Editing a nanobody against an acetyl-CoA carboxylase subunit

The starting design is a nanobody that leans on its target with two loops, CDR1 and CDR3. The target is the carboxyl transferase beta subunit of acetyl-CoA carboxylase from Leptospiraceae, or possibly one domain of it.

Target: MSEELAGNKSKFIRVWKQIDGEEIKKQLLYIDDLYGTCGNCKKLGLNYIKDKKCPECGTHFKYLATKITNPAEVGKILARIQKENLDLTLIEREDYERANARDAVKDLFKS

Starting nanobody: QVQLVESGGGLVQPGRSLRLSCAASGYDVADFIMAWYRQAPGKQRELVASITPDGSTNYADSVKGRFTISRDNGKNTVYLQMNSLKPEDTAVYYCNVKNLLYWGQGTQVTVSS

Computed backbone of the complex, before any changes:
Amino acid sequence: MSEELAGNKSKFIRVWKQIDGEEIKKQLLYIDDLYGTCGNCKKLGLNYIKDKKCPECGTHFKYLATKITNPAEVGKILARIQKENLDLTLIEREDYERANARDAVKDLFKS
Amino acid sequence: QVQLVESGGGLVQPGRSLRLSCAASGYDVADFIMAWYRQAPGKQRELVASITPDGSTNYADSVKGRFTISRDNGKNTVYLQMNSLKPEDTAVYYCNVKNLLYWGQGTQVTVSS
């Protein structure tokens, strides 16, 4: 096998497995860094380390969507999740929103 | 941007070996739990092997003793050495950073007479 290309010579488009927006929406917490907003009921101030579920609506969180794209800052969130051994999956919010827009176009044009 | 590119798959006969590579950019593979998964057609994706920052490894029962996960921090690359391959190992193999929703195209491994 040829040696892999150097990082600056290789640019690969991220390839997503089809995102099931309905599955994610049911278990979603929107976050900045540590705190977030329930994706179902919009309750503010939830902490994904402490709040395994929303105290208002009972949503169990499995997915965190963040607008942070800086690799070092994303890495801090990931390291926190892994260090605490949390059963959570981090998603770039733009990727999630793009998948939702794709699904909305299929049924009806997104607002 | 985080990029993970799998390579090294192919068509091989039972009993042979393959080494898969996962080249990463955007993250140092040394800092995170890295994992290999596989998915056969019509089946759920399953964890095959993982490696922690301190070098601890974990394997699915079906591959213990045959597969070895390792990493080369200087090349920022994670490997899966697959020995004594069986037809049931046929799948698309994916690597990822644990807890991050990102799946590349993967690399196809086909074990067939």

Structures and outcomes alike are a model's in silico predictions of binding, with nothing measured. Residues are numbered sequentially along each chain, without an antibody numbering scheme.

In CDR1, the binder's Y27 and F32 rest on a target helix around L78, and its I33 meets the target's Q82. In CDR3, N99 hydrogen bonds to the target backbone at L86, L88 and L90, while L100 and L101 lie along the target strand containing L90. A script chooses the edits, all on the binder, and each candidate is compared with the template, the best design so far.

What does I33V+Y102W do? It ranks lower than the starting design. In CDR1, valine keeps the isoleucine's contact and backbone hydrogen bond with the target's Q82. In CDR3, the tyrosine only grazed the target's V15, while tryptophan lies against L90, I91 and E92. The added contact doesn't explain the drop, and either edit could be responsible.

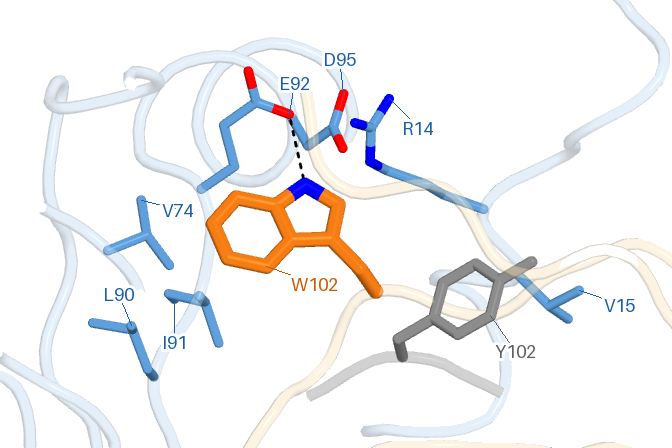
Y102W near the target's V15, L90, I91 and E92, with the old side chain gray, the new one orange and target residues blue. Each close-up shows one of several predicted models, with close polar atoms joined by dashes; the text follows the consensus of the predictions, so the two can differ.

How about F32L in CDR1? This candidate ranks higher and becomes the template. Phenylalanine spanned the target's G75, L78, A79 and Q82, whereas leucine concentrates on L78 and A79. The binder's V2 also reaches the target's P71. A smaller, branched side chain may sit more comfortably against this helix than a broad, rigid ring.

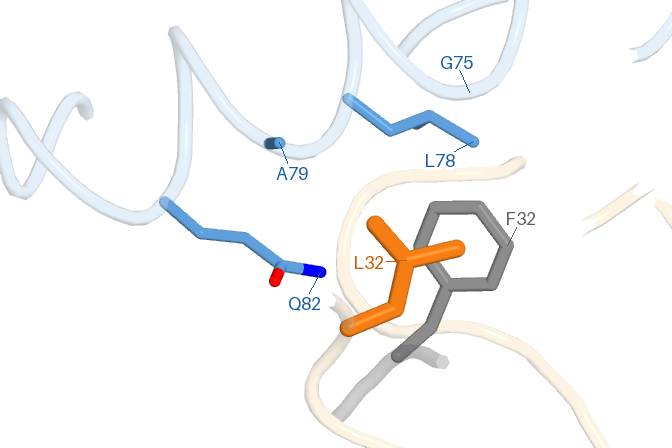
F32L beside the target's G75, L78, A79 and Q82.

What happens with Y27D+L32F? It ranks far lower. The tyrosine covered the target's V74, G75 and L78, but aspartate only brushes P71. The restored phenylalanine touches G75 and L78 without reaching A79, the binder settles differently, and its V2 leaves P71. Phenylalanine has already fared worse at 32, and a short, charged side chain probably suits the nonpolar patch by 27 poorly too.

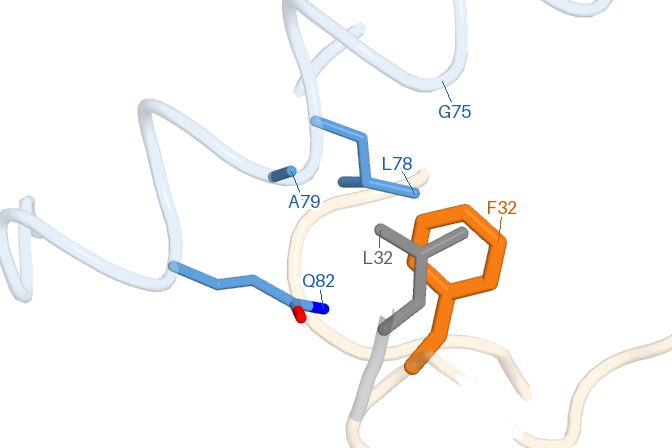
L32F with the target's G75, L78, A79 and Q82.

And I33S+L101G? The pair ranks higher, so both edits enter the template. Serine gives up side-chain contact with the target's Q82 but keeps the backbone hydrogen bond. Glycine sheds the leucine's contacts with the target's V15, T89 and I91, and now pairs backbone to backbone with V15 as well as L90.

Farther along the binder, Y102 meets the target's E92, W103 forms a backbone hydrogen bond with I13, and Q105 reaches K11. Removing the side chain at 101 plausibly lets this whole stretch lie closer, though the serine may contribute.

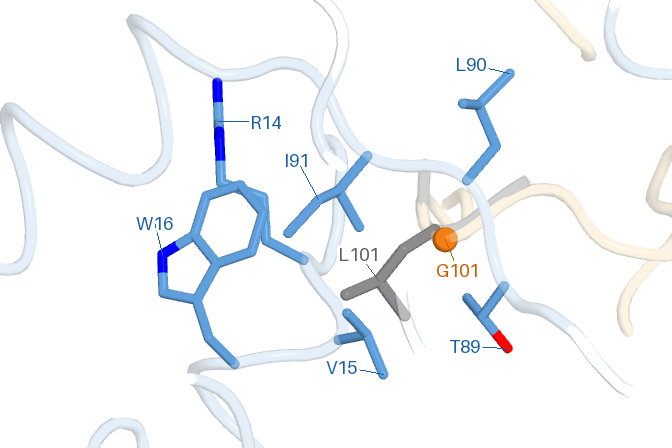
L101G among the target's V15, T89, L90 and I91.

Where does Y27F+L100W land? It ranks higher and takes over as the template. Losing the hydroxyl at 27 leaves the ring on the same target residues, V74, G75 and L78. At 100, leucine touched just L78 in the previous template, while tryptophan reaches V74, L78, L90 and E92. Its large ring bridges the target's helix and strand, which is the likelier source of the gain, although the edits are not separated.

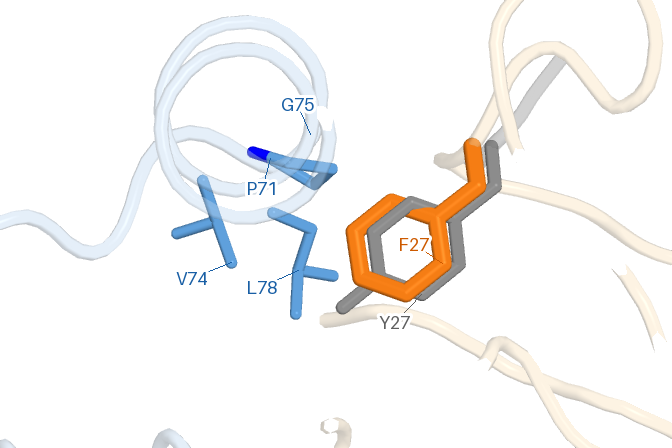
Y27F against the target's P71, V74, G75 and L78.

What about G101I alone? The candidate ranks lower. Isoleucine touches the target's I19, T89, L90 and I91 and keeps the backbone bond to L90, but the one to V15 disappears. The binder's Y102 also loses the target's W16, and its W103 loses the bond to I13. This single edit suggests that close backbone pairing is worth more here than added hydrophobic contact.

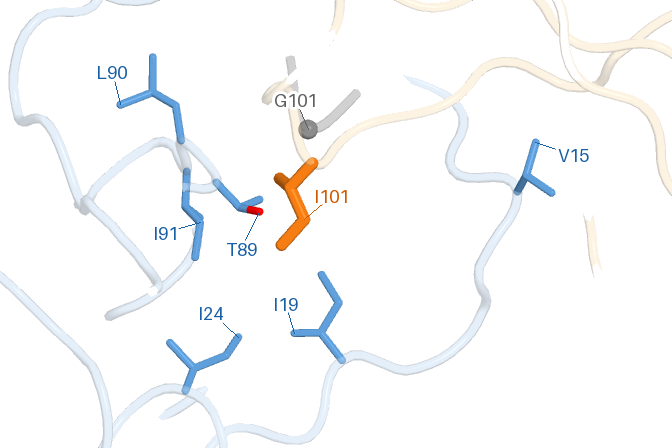
G101I with the target's V15, I19, T89, L90 and I91.

How does G101S+Y102N fare? It also ranks below the template. Serine preserves the backbone bonds to the target's V15 and L90 and adds contacts of its own. At 102, the tyrosine lay among the target's F12, R14, W16, I91, E92 and D95, hydrogen bonding to D95 and the E92 backbone. Asparagine retains only F12, R14 and a hydrogen bond to E92. The missing ring and hydroxyl seem the more likely cost.

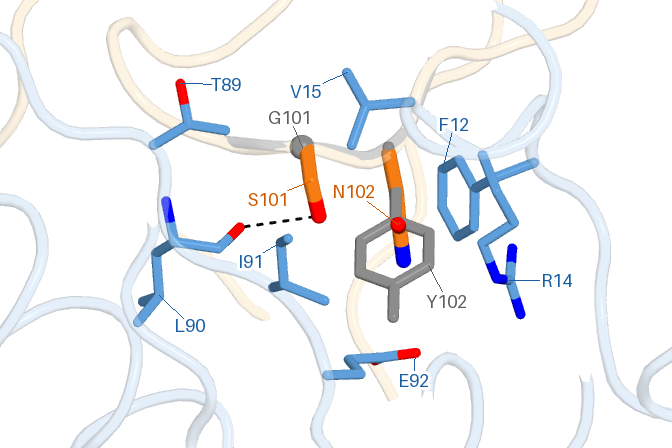
G101S+Y102N near the target's F12, R14, V15, L90, I91 and E92.

What comes of S33Q+V97M? The ranking is about level, and the template stays. Glutamine keeps the backbone bond to the target's Q82, as expected for a bond that needs no particular side chain. In CDR3, methionine settles against the target's L78, which valine hardly reached. The binder's G26 gains a backbone bond to the target's A72, and its L32 and K98 touch Q82, but F27 comes off the helix. These changes may cancel out.

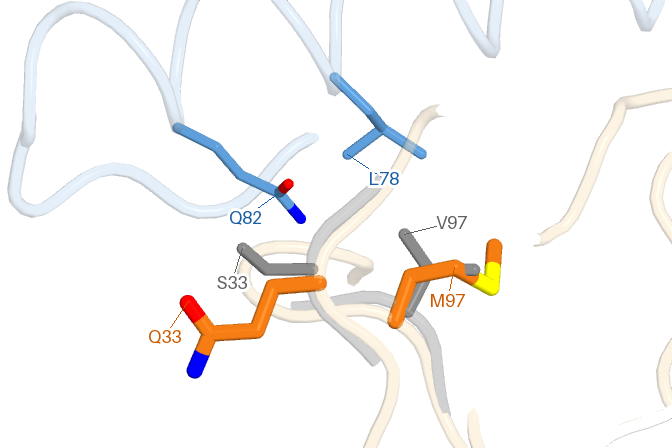
S33Q+V97M beside the target's L78 and Q82.

What is the effect of G101L+Y102Q? This one ranks far lower. Leucine contacts the target's V15, W16, I19, T89 and I91 but loses the backbone bond to V15, much as isoleucine did. Glutamine keeps only the target's F12 from the tyrosine's broad footprint. The binder moves, picking up scattered contacts while its F27 leaves the helix. Bulk at 101 and a missing ring at 102 could both be to blame.

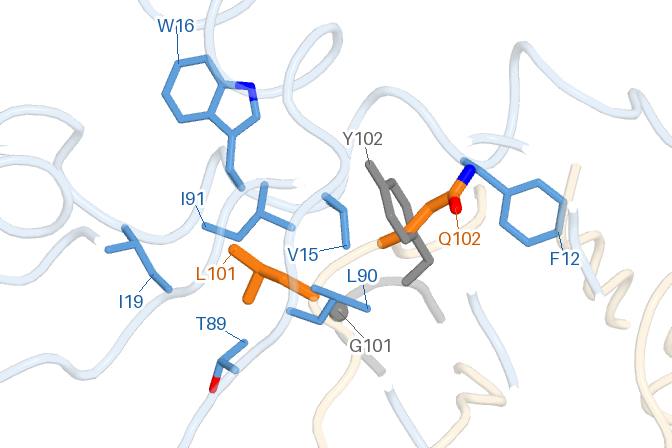
G101L+Y102Q with the target's F12, V15, W16, I19 and I91.

How does W100V+G101M compare? It too ranks far below the template. Valine touches only the target's L78, giving up the tryptophan's bridge to the strand. Methionine reaches the target's I19, T89 and I91, but neither of glycine's backbone bonds survives. The binder again sits differently, with its F27 off the helix. The new hydrophobic contacts apparently cannot replace what this loop loses.

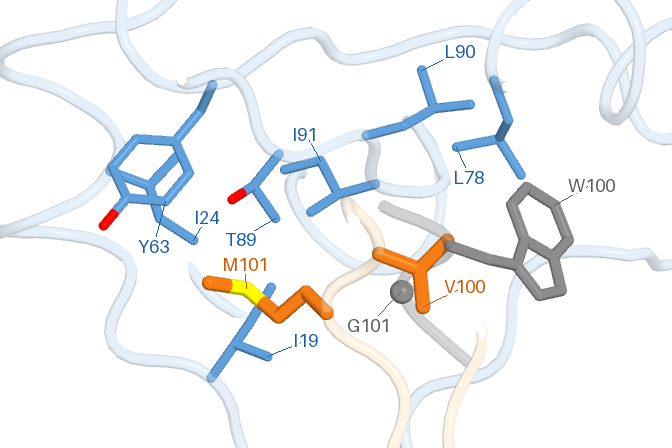
W100V+G101M near the target's I19, L78, T89, L90 and I91.

And N99V+G101R? The candidate ranks far lower. The model cannot place it reliably, so there are no new contacts to read. In the template, the binder's N99 touches the target's I81, and its amide hydrogen bonds to the backbone of L86 and L88. Valine's side chain cannot make such bonds, and arginine brings bulk and charge to the closely paired position 101. Either could be enough.

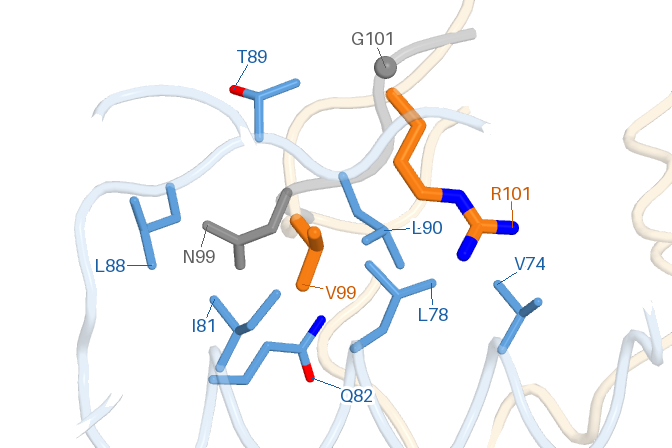
N99V+G101R laid onto the template's pose, near the target's I81, L88, T89 and L90.

What does F27H do by itself? It ranks about the same, leaving the template unchanged. Histidine trades the phenylalanine's contacts with the target's V74, G75 and L78 for P71 and A72, hydrogen bonding to the P71 backbone. The binder's Q105 also picks up the target's I13. Position 27 seems to have more than one workable way of meeting this helix.

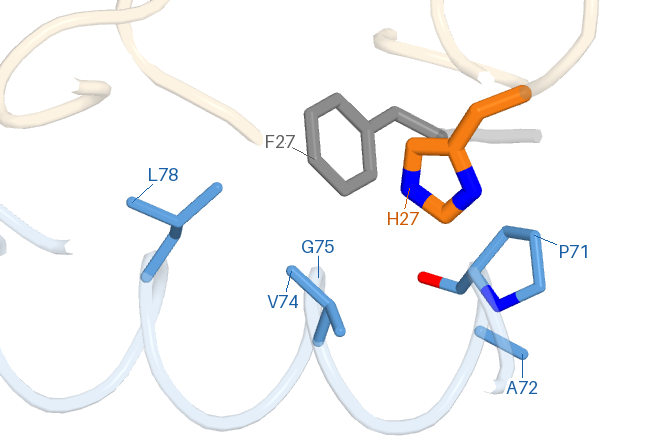
F27H alongside the target's P71, A72, V74, G75 and L78.

Where does S33N+N99W fall? It ranks far lower, and no dependable placement emerges. Position 33 has kept its backbone bond to the target's Q82 with several different side chains, so suspicion falls mainly on 99. Tryptophan is much larger than asparagine and lacks its amide, making it an unlikely fit against the target backbone at L86 and L88.

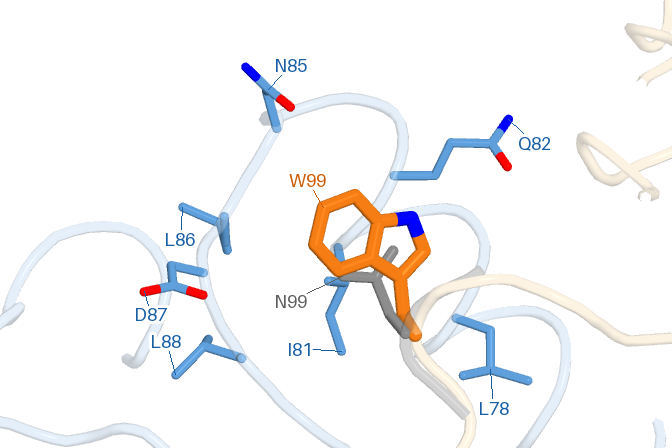
N99W by the target's I81, Q82, L86 and L88.

What about N99M+W100Y? This pair ranks far lower as well, with the binder's position left uncertain. Methionine is flexible but cannot reproduce the amide's hydrogen bonds, and tyrosine offers a smaller ring for the span between the target's V74 and L90. Each replacement of the binder's N99 has left the complex unresolved, which points to that residue, though each came with a second edit.

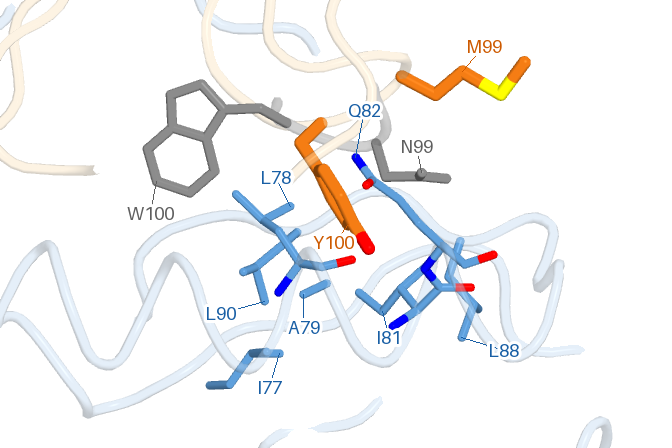
N99M+W100Y laid onto the template's pose, near the target's L78, I81, L88 and L90.

What happens when L32F+W100L restores two starting residues? The result ranks far below the template. Phenylalanine reaches the target's Q82 but loses A79. Leucine holds only the target's L78, letting go of V74, L90 and E92, and the binder's F27 loses its helix contacts. This agrees with the earlier preference for leucine at 32 and fits a bridging role for tryptophan at 100.

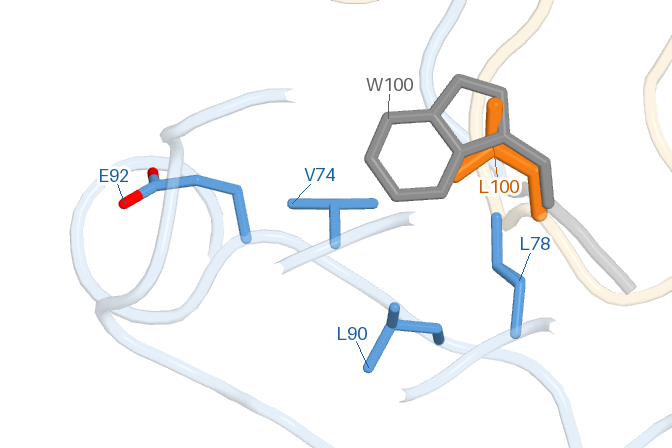
W100L with the target's V74, L78, L90 and E92.

How does L32Y+Y102I do? It ranks far lower. Tyrosine at 32 touches only the target's G75, losing L78 and A79, and the binder's F27 again lifts away. Isoleucine at 102 keeps only the target's E92 and has no hydroxyl for hydrogen bonding. Both positions lose contact, so both may contribute.

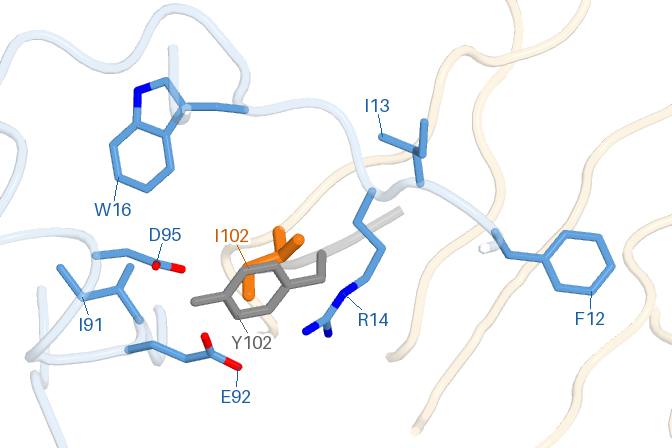
Y102I near the target's F12, R14, W16, I91, E92 and D95.

The best design overall carries Y27F+F32L+I33S+L100W+L101G. It ranks far higher than the start, and its interface is predicted with confidence.

Final nanobody: QVQLVESGGGLVQPGRSLRLSCAASGFDVADLSMAWYRQAPGKQRELVASITPDGSTNYADSVKGRFTISRDNGKNTVYLQMNSLKPEDTAVYYCNVKNWGYWGQGTQVTVSS

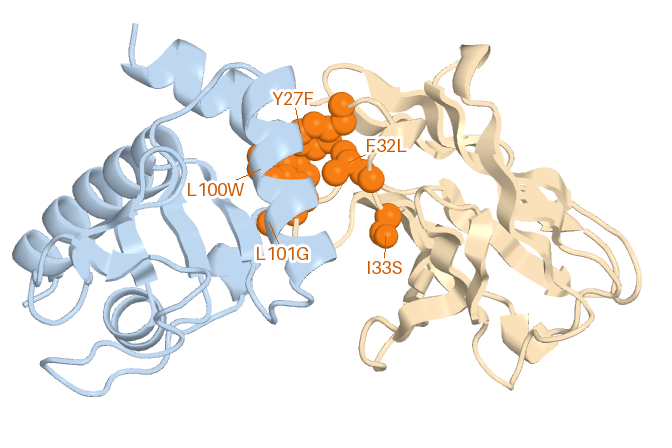
The final complex, with the target pale blue, the binder pale orange and side chains that differ from the start as orange spheres.

The predictions favor a binder whose CDR3 lies close along the target. They favor asparagine at 99 for bonding to the target backbone at L86 and L88, tryptophan at 100 for bridging helix and strand, and glycine at 101 for backbone pairing with the target's V15 and L90. With that arrangement, tyrosine at 102 supplies a broad ring and hydrogen bonds to the target's E92 and D95, while the binder's W103 and Q105 bond to the target backbone at I13 and K11. Of these CDR3 preferences, only glycine's is backed by a single edit.

In CDR1, the predictions favor leucine at 32 against the target's L78 and A79. Position 27 accepts phenylalanine or histidine, and 33 seems to work mainly through its backbone. They argue against aromatic rings at 32, bulk at 101, replacing N99, shrinking W100 or Y102, and probably aspartate at 27. On this target, extra side-chain contact appears to be a poor trade when it costs backbone hydrogen bonds.